# Shaping a minibinder for an archaeal CRM domain protein

Our target is a CRM domain-containing protein from Archaea, and the sequence we use may be just one domain of it. The site in question spans strands, loops and a stretch of helix, and it is crowded with arginine and lysine.

Here is the target: MLEVWQCTSFWWRPKASSPSARWPTMSTIPQHILRQAKSRDFRPSVRIGKAGLSETVLEEIRQQLQSRDLVKIKVNKGLFEREQRGEVWNYLAENTGSTLVLQRGNIGVLWRR

And here is our starting design, a minibinder of 75 residues: GPEMPPLGDTPEKQESDRKGMAEYMAAYAKVMKENAGASKKTLVNKVEDALNDVMDKYEGFDYFYDYLMEEARNQ

Structure prediction before any mutation:
Amino acid sequence: MLEVWQCTSFWWRPKASSPSARWPTMSTIPQHILRQAKSRDFRPSVRIGKAGLSETVLEEIRQQLQSRDLVKIKVNKGLFEREQRGEVWNYLAENTGSTLVLQRGNIGVLWRR
Amino acid sequence: GPEMPPLGDTPEKQESDRKGMAEYMAAYAKVMKENAGASKKTLVNKVEDALNDVMDKYEGFDYFYDYLMEEARNQ
Repeated sequence: MLEVWQCTSFWWRPKASSPSARWPTMSTIPQHILRQAKSRDFRPSVRIGKAGLSETVLEEIRQQLQSRDLVKIKVNKGLFEREQRGEVWNYLAENTGSTLVLQRGNIGVLWRR
Repeated sequence: GPEMPPLGDTPEKQESDRKGMAEYMAAYAKVMKENAGASKKTLVNKVEDALNDVMDKYEGFDYFYDYLMEEARNQ
């Protein structure tokens, strides 16, 4: 069920009377973004501790995304159950206007788009 | 099977990579030994927990996580 080219770049064309896009848009992550997210030298710059998913943490992520395409986040051990991790990452992405592009357990990467 | 991640391109990165790899491999091997005969789901969950403990200890060494998780899923 997977399509071969789910990771294509968004392309905007000059306006025409036909508004339909010829290029995939949503959920597509460019390969250079995936490569950057997986980089061995890319270290977490936001840590989520016992204060949890506070507005302070969300604002920190938003601030970093103003100057960076990617923000790498580490969630401290034991804050959330294994079953909650997907929801935690989705919550972070939704509330910072970003896209989750990598999840490695308690580490994840958000992409500004 | 899964591909081994390449070592870094400087002696310093290669030494850091070997240390990180040794920590991940030790954690993986311990889980596999202690849970021989467990279900694939149980093994994968326990591997994930062990690798998260290594990542919590060693920031910046999470590149082997994908490799070992794929290895566990192929058990």

Every structure and binding effect we discuss comes from prediction, not from measurement.

Let's get our bearings. On binder helix 2, Glu48, Asp49, Asp53 and Asp56 pair with positive target side chains. On helix 3, Asp62, Tyr65 and Asp66 gather around the target's Arg104, while Pro6, Lys13 and Asp17, nearer the binder's N terminus, meet target Arg40 and Asp41. A script picks the substitutions, and each variant is built on the best design so far and compared with it.

## p.Pro6Ala + p.Asp49Arg + p.Asp62Glu

We begin with loop residue Pro6, whose backbone hydrogen-bonds to target Arg40, and Asp49, which pairs with target Arg82. Asp62 forms salt bridges with target Lys72 and Arg104 and rests against Ile107.

This variant is a poorer predicted binder, so we keep the starting design. No reliable binding arrangement emerges. An arginine facing Arg82 plausibly causes repulsion, though we cannot separate that from the other substitutions.

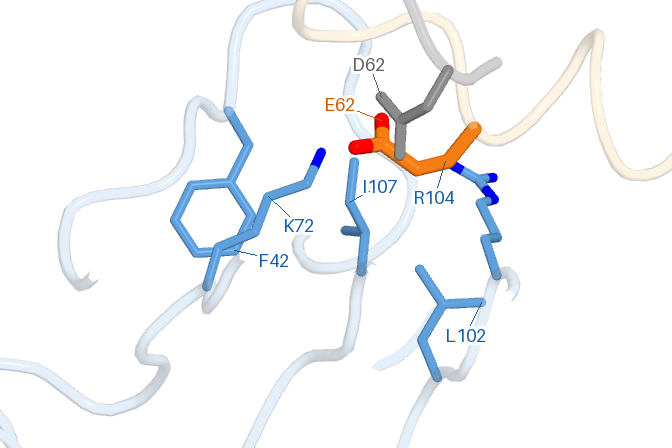
Here p.Asp62Glu is overlaid on the earlier pose, with the old side chain gray, the new one orange, and target residues including Lys72, Arg104 and Ile107 blue. Throughout, dashed lines are the polar contacts of just the one model drawn; only those that persist from model to model count as bonds in the text.

## p.Asp49Glu + p.Asp53Pro + p.Glu59Gln

Each of these acids has a partner on the target: Asp49 has Arg82, Asp53 has Lys77, and Glu59, in the loop after helix 2, has Arg47.

The combination is computed to be unfavorable, and we drop it. Its placement on the target is uncertain. Proline lacks the backbone NH that a helix relies on, so it may distort helix 2, and the binder also gives up negative charge.

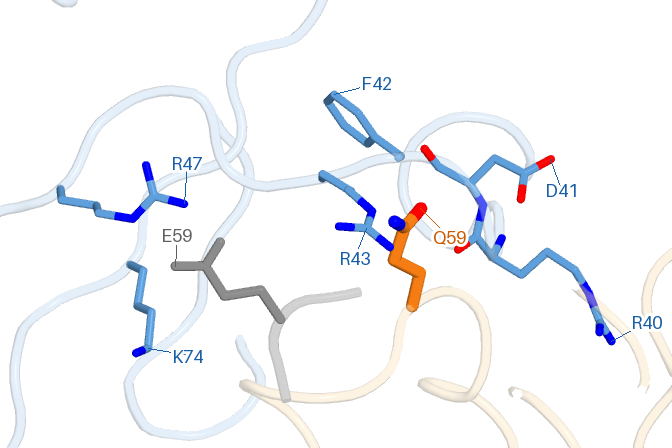
The p.Glu59Gln substitution is superimposed on the earlier pose, near target Arg43, Arg47 and Lys74.

## p.Leu7Ile + p.Glu48Tyr + p.Asp49Phe

Loop residue Leu7 only grazes target Arg40. On helix 2, Glu48 and Asp49 both pair with target Arg82, and Glu48 also reaches Arg85.

The result is expected to be a weaker binder and is set aside. We have no trustworthy complex to inspect, but aromatic rings probably make poor replacements for acids facing arginines.

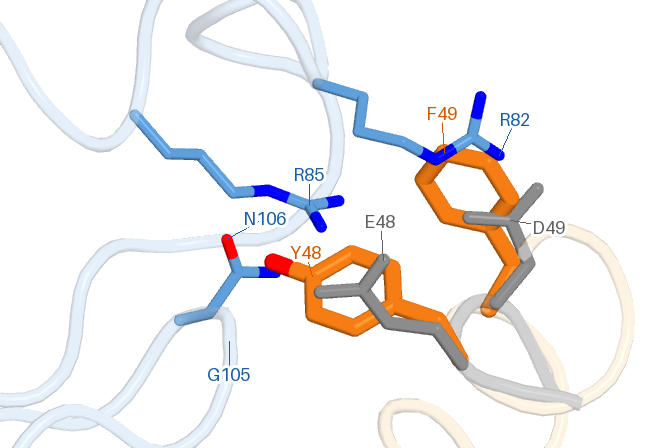
Laid onto the earlier pose, p.Glu48Tyr + p.Asp49Phe appears with target Arg82, Arg85, Gly105 and Asn106.

## p.Met55Leu + p.Glu59Asp + p.Asp62Ile

Met55, on helix 2, lies against target Arg104 and Ile107. So does Asp62, which also bridges to Lys72 and Arg104, while Glu59 pairs with target Arg47.

Together, the substitutions are predicted to be neutral, and they are not adopted. The binder shifts: Leu55 brushes target Lys74, Asp59 pairs with target Arg43, and Ile62 keeps the packing without the salt bridges. Binder Asn52 loses its hydrogen bond to the backbone of target Asn106. The new arrangement may offset those losses.

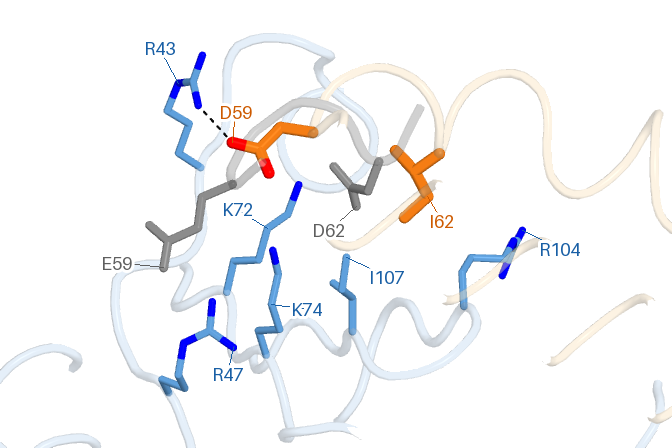
We see p.Glu59Asp + p.Asp62Ile among target Arg43, Arg47, Lys72, Lys74, Arg104 and Ile107.

## p.Asp49Thr

Now Asp49, a helix 2 partner of target Arg82, changes alone.

Predicted binding is about the same, so aspartate stays. Thr49 hydrogen-bonds to that same arginine, which suggests that a small polar group can serve here, at least with Glu48 next door.

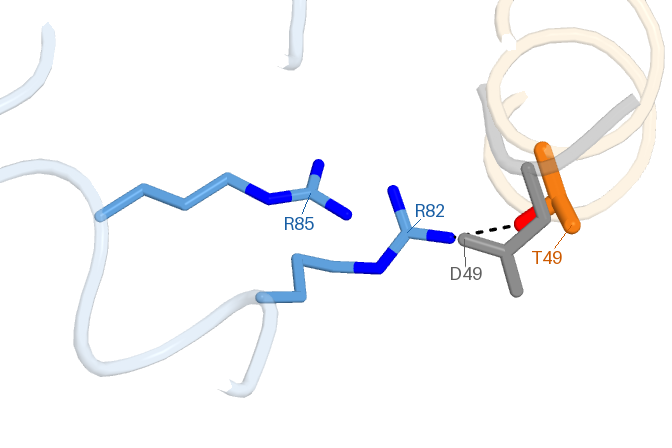
The p.Asp49Thr substitution is shown beside target Arg82 and Arg85.

## p.Gly8Ile + p.Asp17Gly + p.Glu48Pro

Target Arg40 has a glancing contact with loop residue Gly8 and a salt bridge with Asp17 on helix 1. Glu48 engages target Arg82 and Arg85.

This set is predicted to be strongly deleterious and is discarded. The binder finds no dependable position. Glycine and proline both tend to destabilize helices, so damage to the fold may compound the loss of the acids.

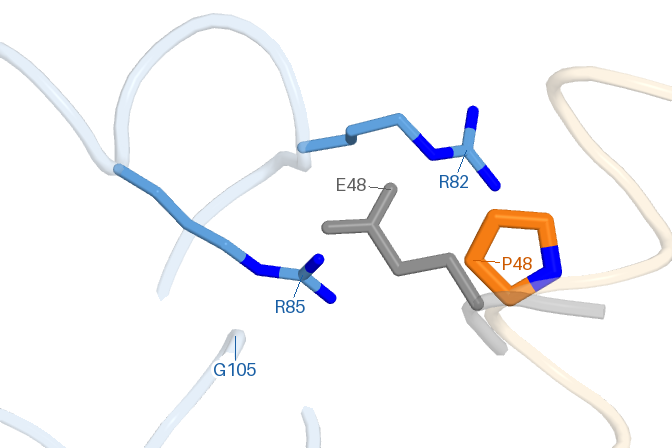
An overlay on the earlier pose shows p.Glu48Pro with target Arg82, Arg85 and Gly105.

## p.Glu48Val + p.Glu59Ile + p.Asp66Pro

These positions span the interface. Glu48 pairs with target Arg82 and Arg85, Glu59 with target Arg47, and Asp66 with target Arg104.

We get a much poorer predicted binder and leave it behind. Its contacts cannot be assigned with confidence. Likely causes are the removal of acids across a positive surface and a proline inside helix 3.

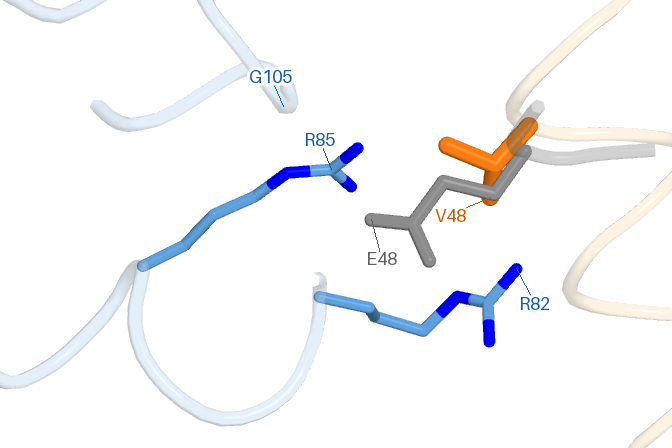
Target Arg82, Arg85 and Gly105 surround p.Glu48Val, placed on the earlier pose.

## p.Glu48Leu + p.Glu59Gly + p.Asp66Val

The same acids, with their salt bridges to target Arg82, Arg85, Arg47 and Arg104, now receive different replacements.

The change is computed to be highly unfavorable and is not kept. Again, no clear binding mode appears. Notice that no proline is introduced this time, which points toward the combined loss of the acids as a shared problem.

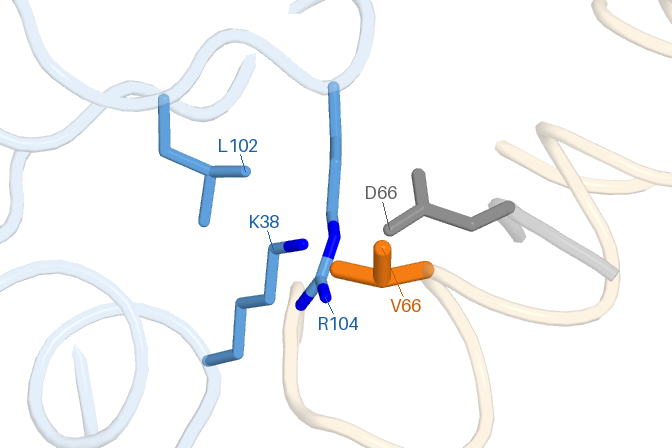
Here p.Asp66Val is mapped onto the earlier pose, beside target Lys38, Leu102 and Arg104.

## p.Leu7Asn + p.Met55Arg

Leu7 sits at the fringe of target Arg40, and Met55 leans on target Arg104 and Ile107.

This variant is expected to be a far weaker binder, so the starting design stands. Without a credible complex we can only infer a cause: arginine at position 55 would bring positive charge close to Arg104. Asn7 may contribute too.

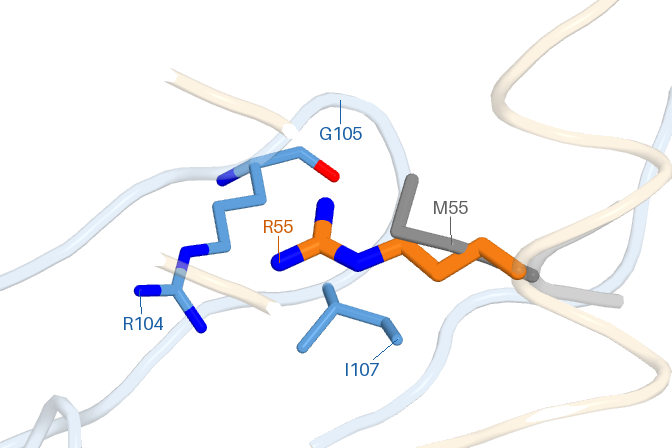
The earlier pose provides the frame for p.Met55Arg, with target Arg104, Gly105 and Ile107.

## p.Lys13Arg

On helix 1, Lys13 reverses the usual charge pattern by pairing with a target acid, Asp41.

The swap is predicted to be neutral, and lysine remains. Arg13 makes the same salt bridge, so either positive side chain seems adequate.

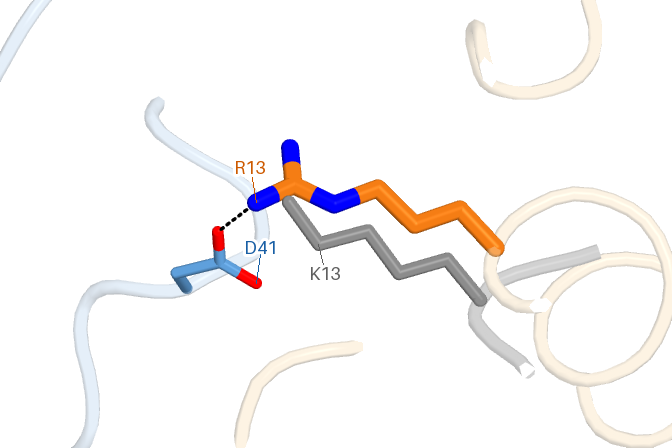
This view shows p.Lys13Arg with target Asp41.

## p.Met55Ala

We return to Met55 and its contact with target Arg104 and Ile107, this time in isolation.

Alanine leaves computed binding essentially unchanged and is not carried forward. Ala55 hardly reaches Ile107, and the binder moves. Its Glu59 gains contact with target Pro44 and a salt bridge to Lys74, while its Asn52, Asp56 and Asp62 lose their polar links to target Asn106, Lys74 and Lys72, respectively. Methionine looks dispensable, so the earlier arginine result probably reflects more than lost packing.

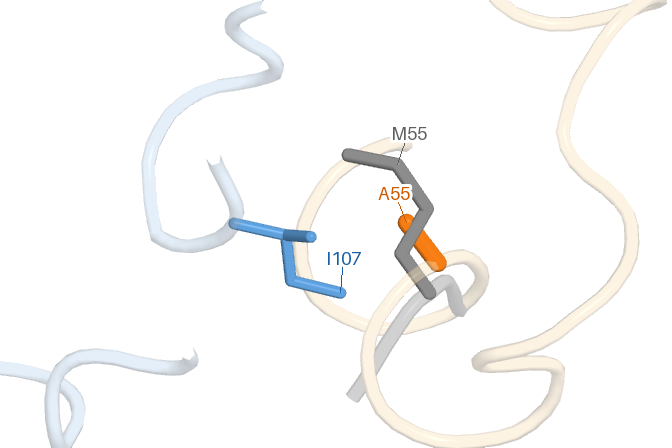
With the old binder laid onto the new pose, p.Met55Ala appears beside target Ile107.

## p.Glu15Ala + p.Glu23Asp

Both glutamates belong to helix 1, and neither has a steady contact with the target.

The pair is predicted to be beneficial, and this becomes the best design so far. Ala15 and Asp23 make no steady contact either, so the interface offers no explanation. Alanine might stabilize the helix, but we cannot credit either substitution alone.

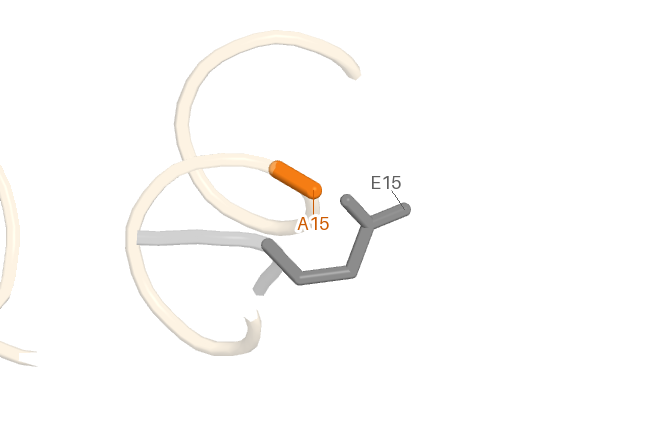
We see p.Glu15Ala, with no target residue close enough to draw.

## p.Gly20Ala

Gly20 also lies in helix 1, without a lasting partner on the target.

The variant is expected to be a much stronger binder, and we carry it forward. Ala20 has no lasting partner either, but contacts change elsewhere. Binder Glu59 moves from target Arg47 to Arg43, and binder Asp56 picks up Arg47. Glu48 loses its bridge to target Arg85, and Tyr63 loses a hydrogen bond to target Arg40.

Why should one methyl group matter so much? Glycine makes a backbone flexible, whereas alanine favors a helix, so a reasonable inference is that a firmer helix 1 better supports the binding face.

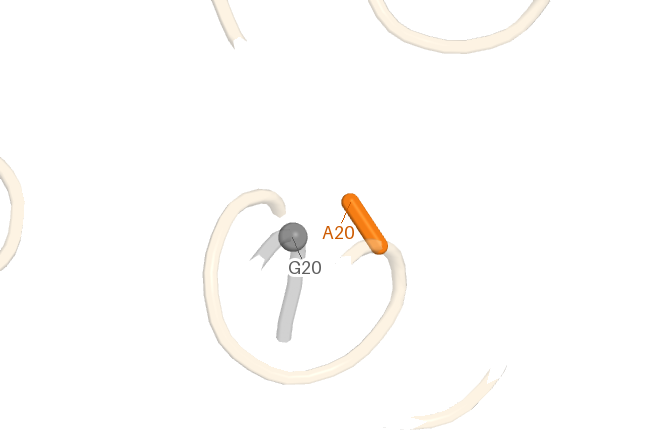
The p.Gly20Ala substitution is shown with no target residue in drawing range.

## p.Tyr28Arg + p.Val44Ile + p.Leu68Ala

Here we change one residue in each of helices 1, 2 and 3. None consistently touches the target.

This is a better predicted binder, and we keep all three substitutions. The new residues also lack steady target contacts. Meanwhile, Asp17 loses its salt bridge to target Arg40, and Asp62 its backbone hydrogen bond to target Arg104. The contacts do not explain the gain; altered packing within the binder is one possibility.

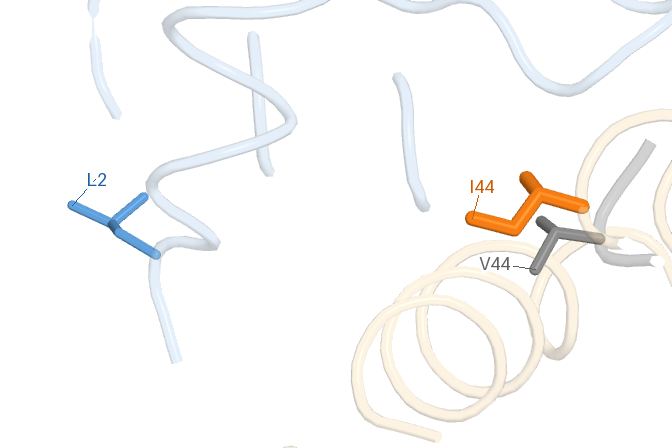
Here p.Val44Ile is drawn with target Leu2.

## p.Ala15Glu + p.Ile44Val + p.Ala68Leu

These substitutions restore starting residues at three helical positions, none currently in steady contact with the target.

The reversal is computed to be unfavorable, so Ala15, Ile44 and Ala68 stay. The restored residues make no stable target contacts, yet the Asp17 and Asp62 interactions just lost return, and Leu7 gains a backbone hydrogen bond to target Arg40. More contacts, then, need not mean better predicted binding. At least one of these positions seems to matter, perhaps through the fold.

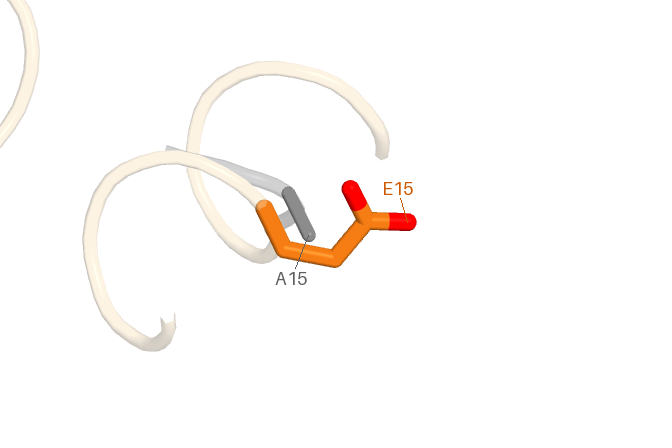
This close-up shows p.Ala15Glu, with no target residue near enough to include.

## p.Tyr63Trp + p.Asp66Glu + p.Glu70Asn

Along helix 3, Tyr63 rests on target Arg40, Asp66 pairs with target Arg104, and Glu70 has no regular partner.

The set is computed to be favorable and joins the best design so far. Trp63 still lies against Arg40. Glu66 keeps the salt bridge and now also packs along Arg104, while binder Asp62 regains its backbone hydrogen bond to that arginine. A longer acid and a broader ring may fit these arginines better, although no substitution is tested alone.

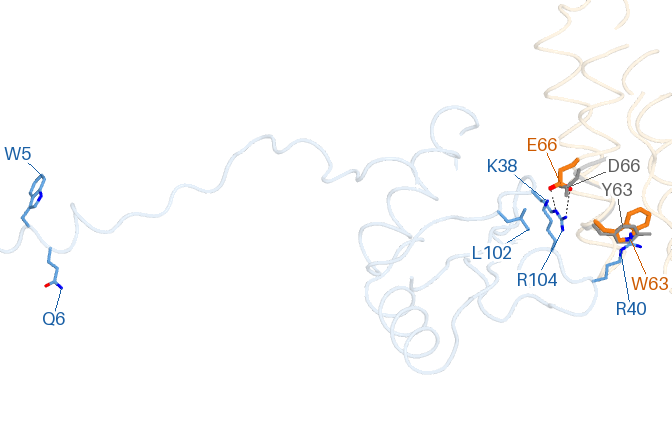
We see p.Tyr63Trp + p.Asp66Glu with target residues including Lys38, Arg40, Leu102 and Arg104.

## p.Leu7Met + p.Gly60Gln + p.Glu66Arg

Loop residues Leu7 and Gly60 skim target Arg40 and Arg43, respectively. Glu66 holds target Arg104 through both charge and packing.

The variant is expected to be a much weaker binder, and we discard it. It does make new contacts: Met7 forms a backbone hydrogen bond to Arg40, Gln60 hydrogen-bonds to Arg43 and the Arg40 backbone, and Glu59 bridges to target Lys74. But Arg66 has no steady target contact, Asp62 loses its backbone bond to Arg104, and Glu59 stops packing against Arg43. Reversing the charge beside Arg104 probably outweighs the gains.

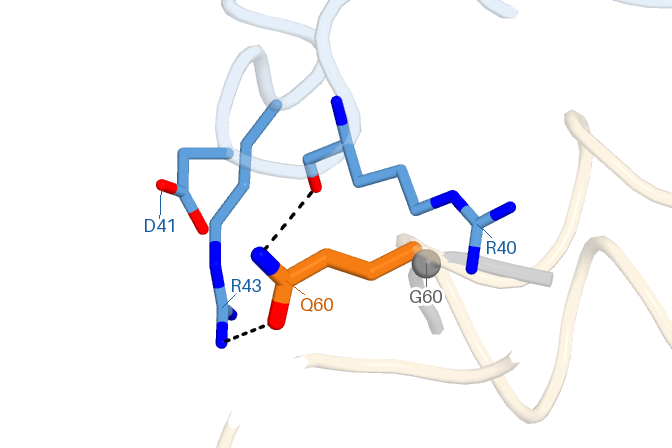
The p.Gly60Gln substitution appears with target Arg40, Asp41 and Arg43.

## The resulting design

The best design overall carries p.Glu15Ala + p.Gly20Ala + p.Glu23Asp + p.Tyr28Arg + p.Val44Ile + p.Tyr63Trp + p.Asp66Glu + p.Leu68Ala + p.Glu70Asn. It is a far better predicted binder than the start, and its interface is modelled with confidence.

Its sequence is: GPEMPPLGDTPEKQASDRKAMADYMAARAKVMKENAGASKKTLINKVEDALNDVMDKYEGFDWFYEYAMNEARNQ

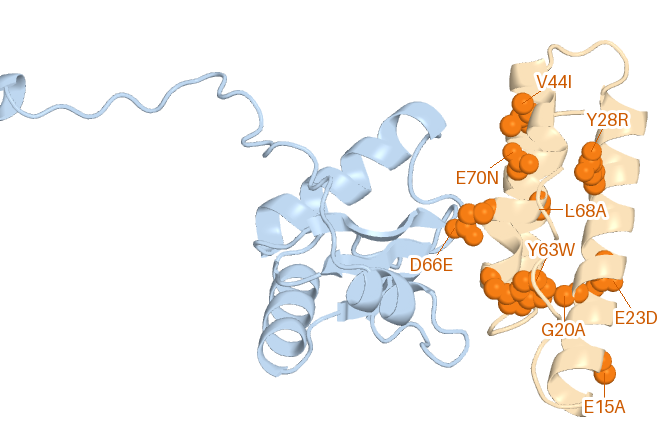
The whole final complex shows the target in pale blue and the binder in pale orange, with side chains that differ from the start as orange spheres.

So what does this target want? The predictions favor an acidic face on well-formed helices. On helix 2, Glu48 and Asp49 meet target Arg82, with Asp49 also reaching Arg85, and Asp53 and Asp56 meet target Lys77 and Lys74. Loop residue Glu59 takes target Arg43. On helix 3, Asp62 and Glu66 converge on target Arg104, with Asp62 also bridging to Lys72.

Around those acids, the favored design places aromatic rings against arginines: Trp63 on target Arg40 and Tyr65 on target Arg104. Binder Pro6, Asn45 and Asn52 add hydrogen bonds to target Arg40, Arg82 and Asn106, and either lysine or arginine at position 13 suits target Asp41. There is some latitude, since position 49 tolerates threonine, 55 tolerates alanine and, in one combination, 62 tolerates isoleucine.

The predictions disfavor variants that strip several acids at once, put proline into helices, or bring arginine to binder positions 49, 55 or 66, though each of those lessons comes from combined substitutions. They also favor attention to residues outside the interface, where the clearest gain from a single substitution comes from replacing a helical glycine with alanine.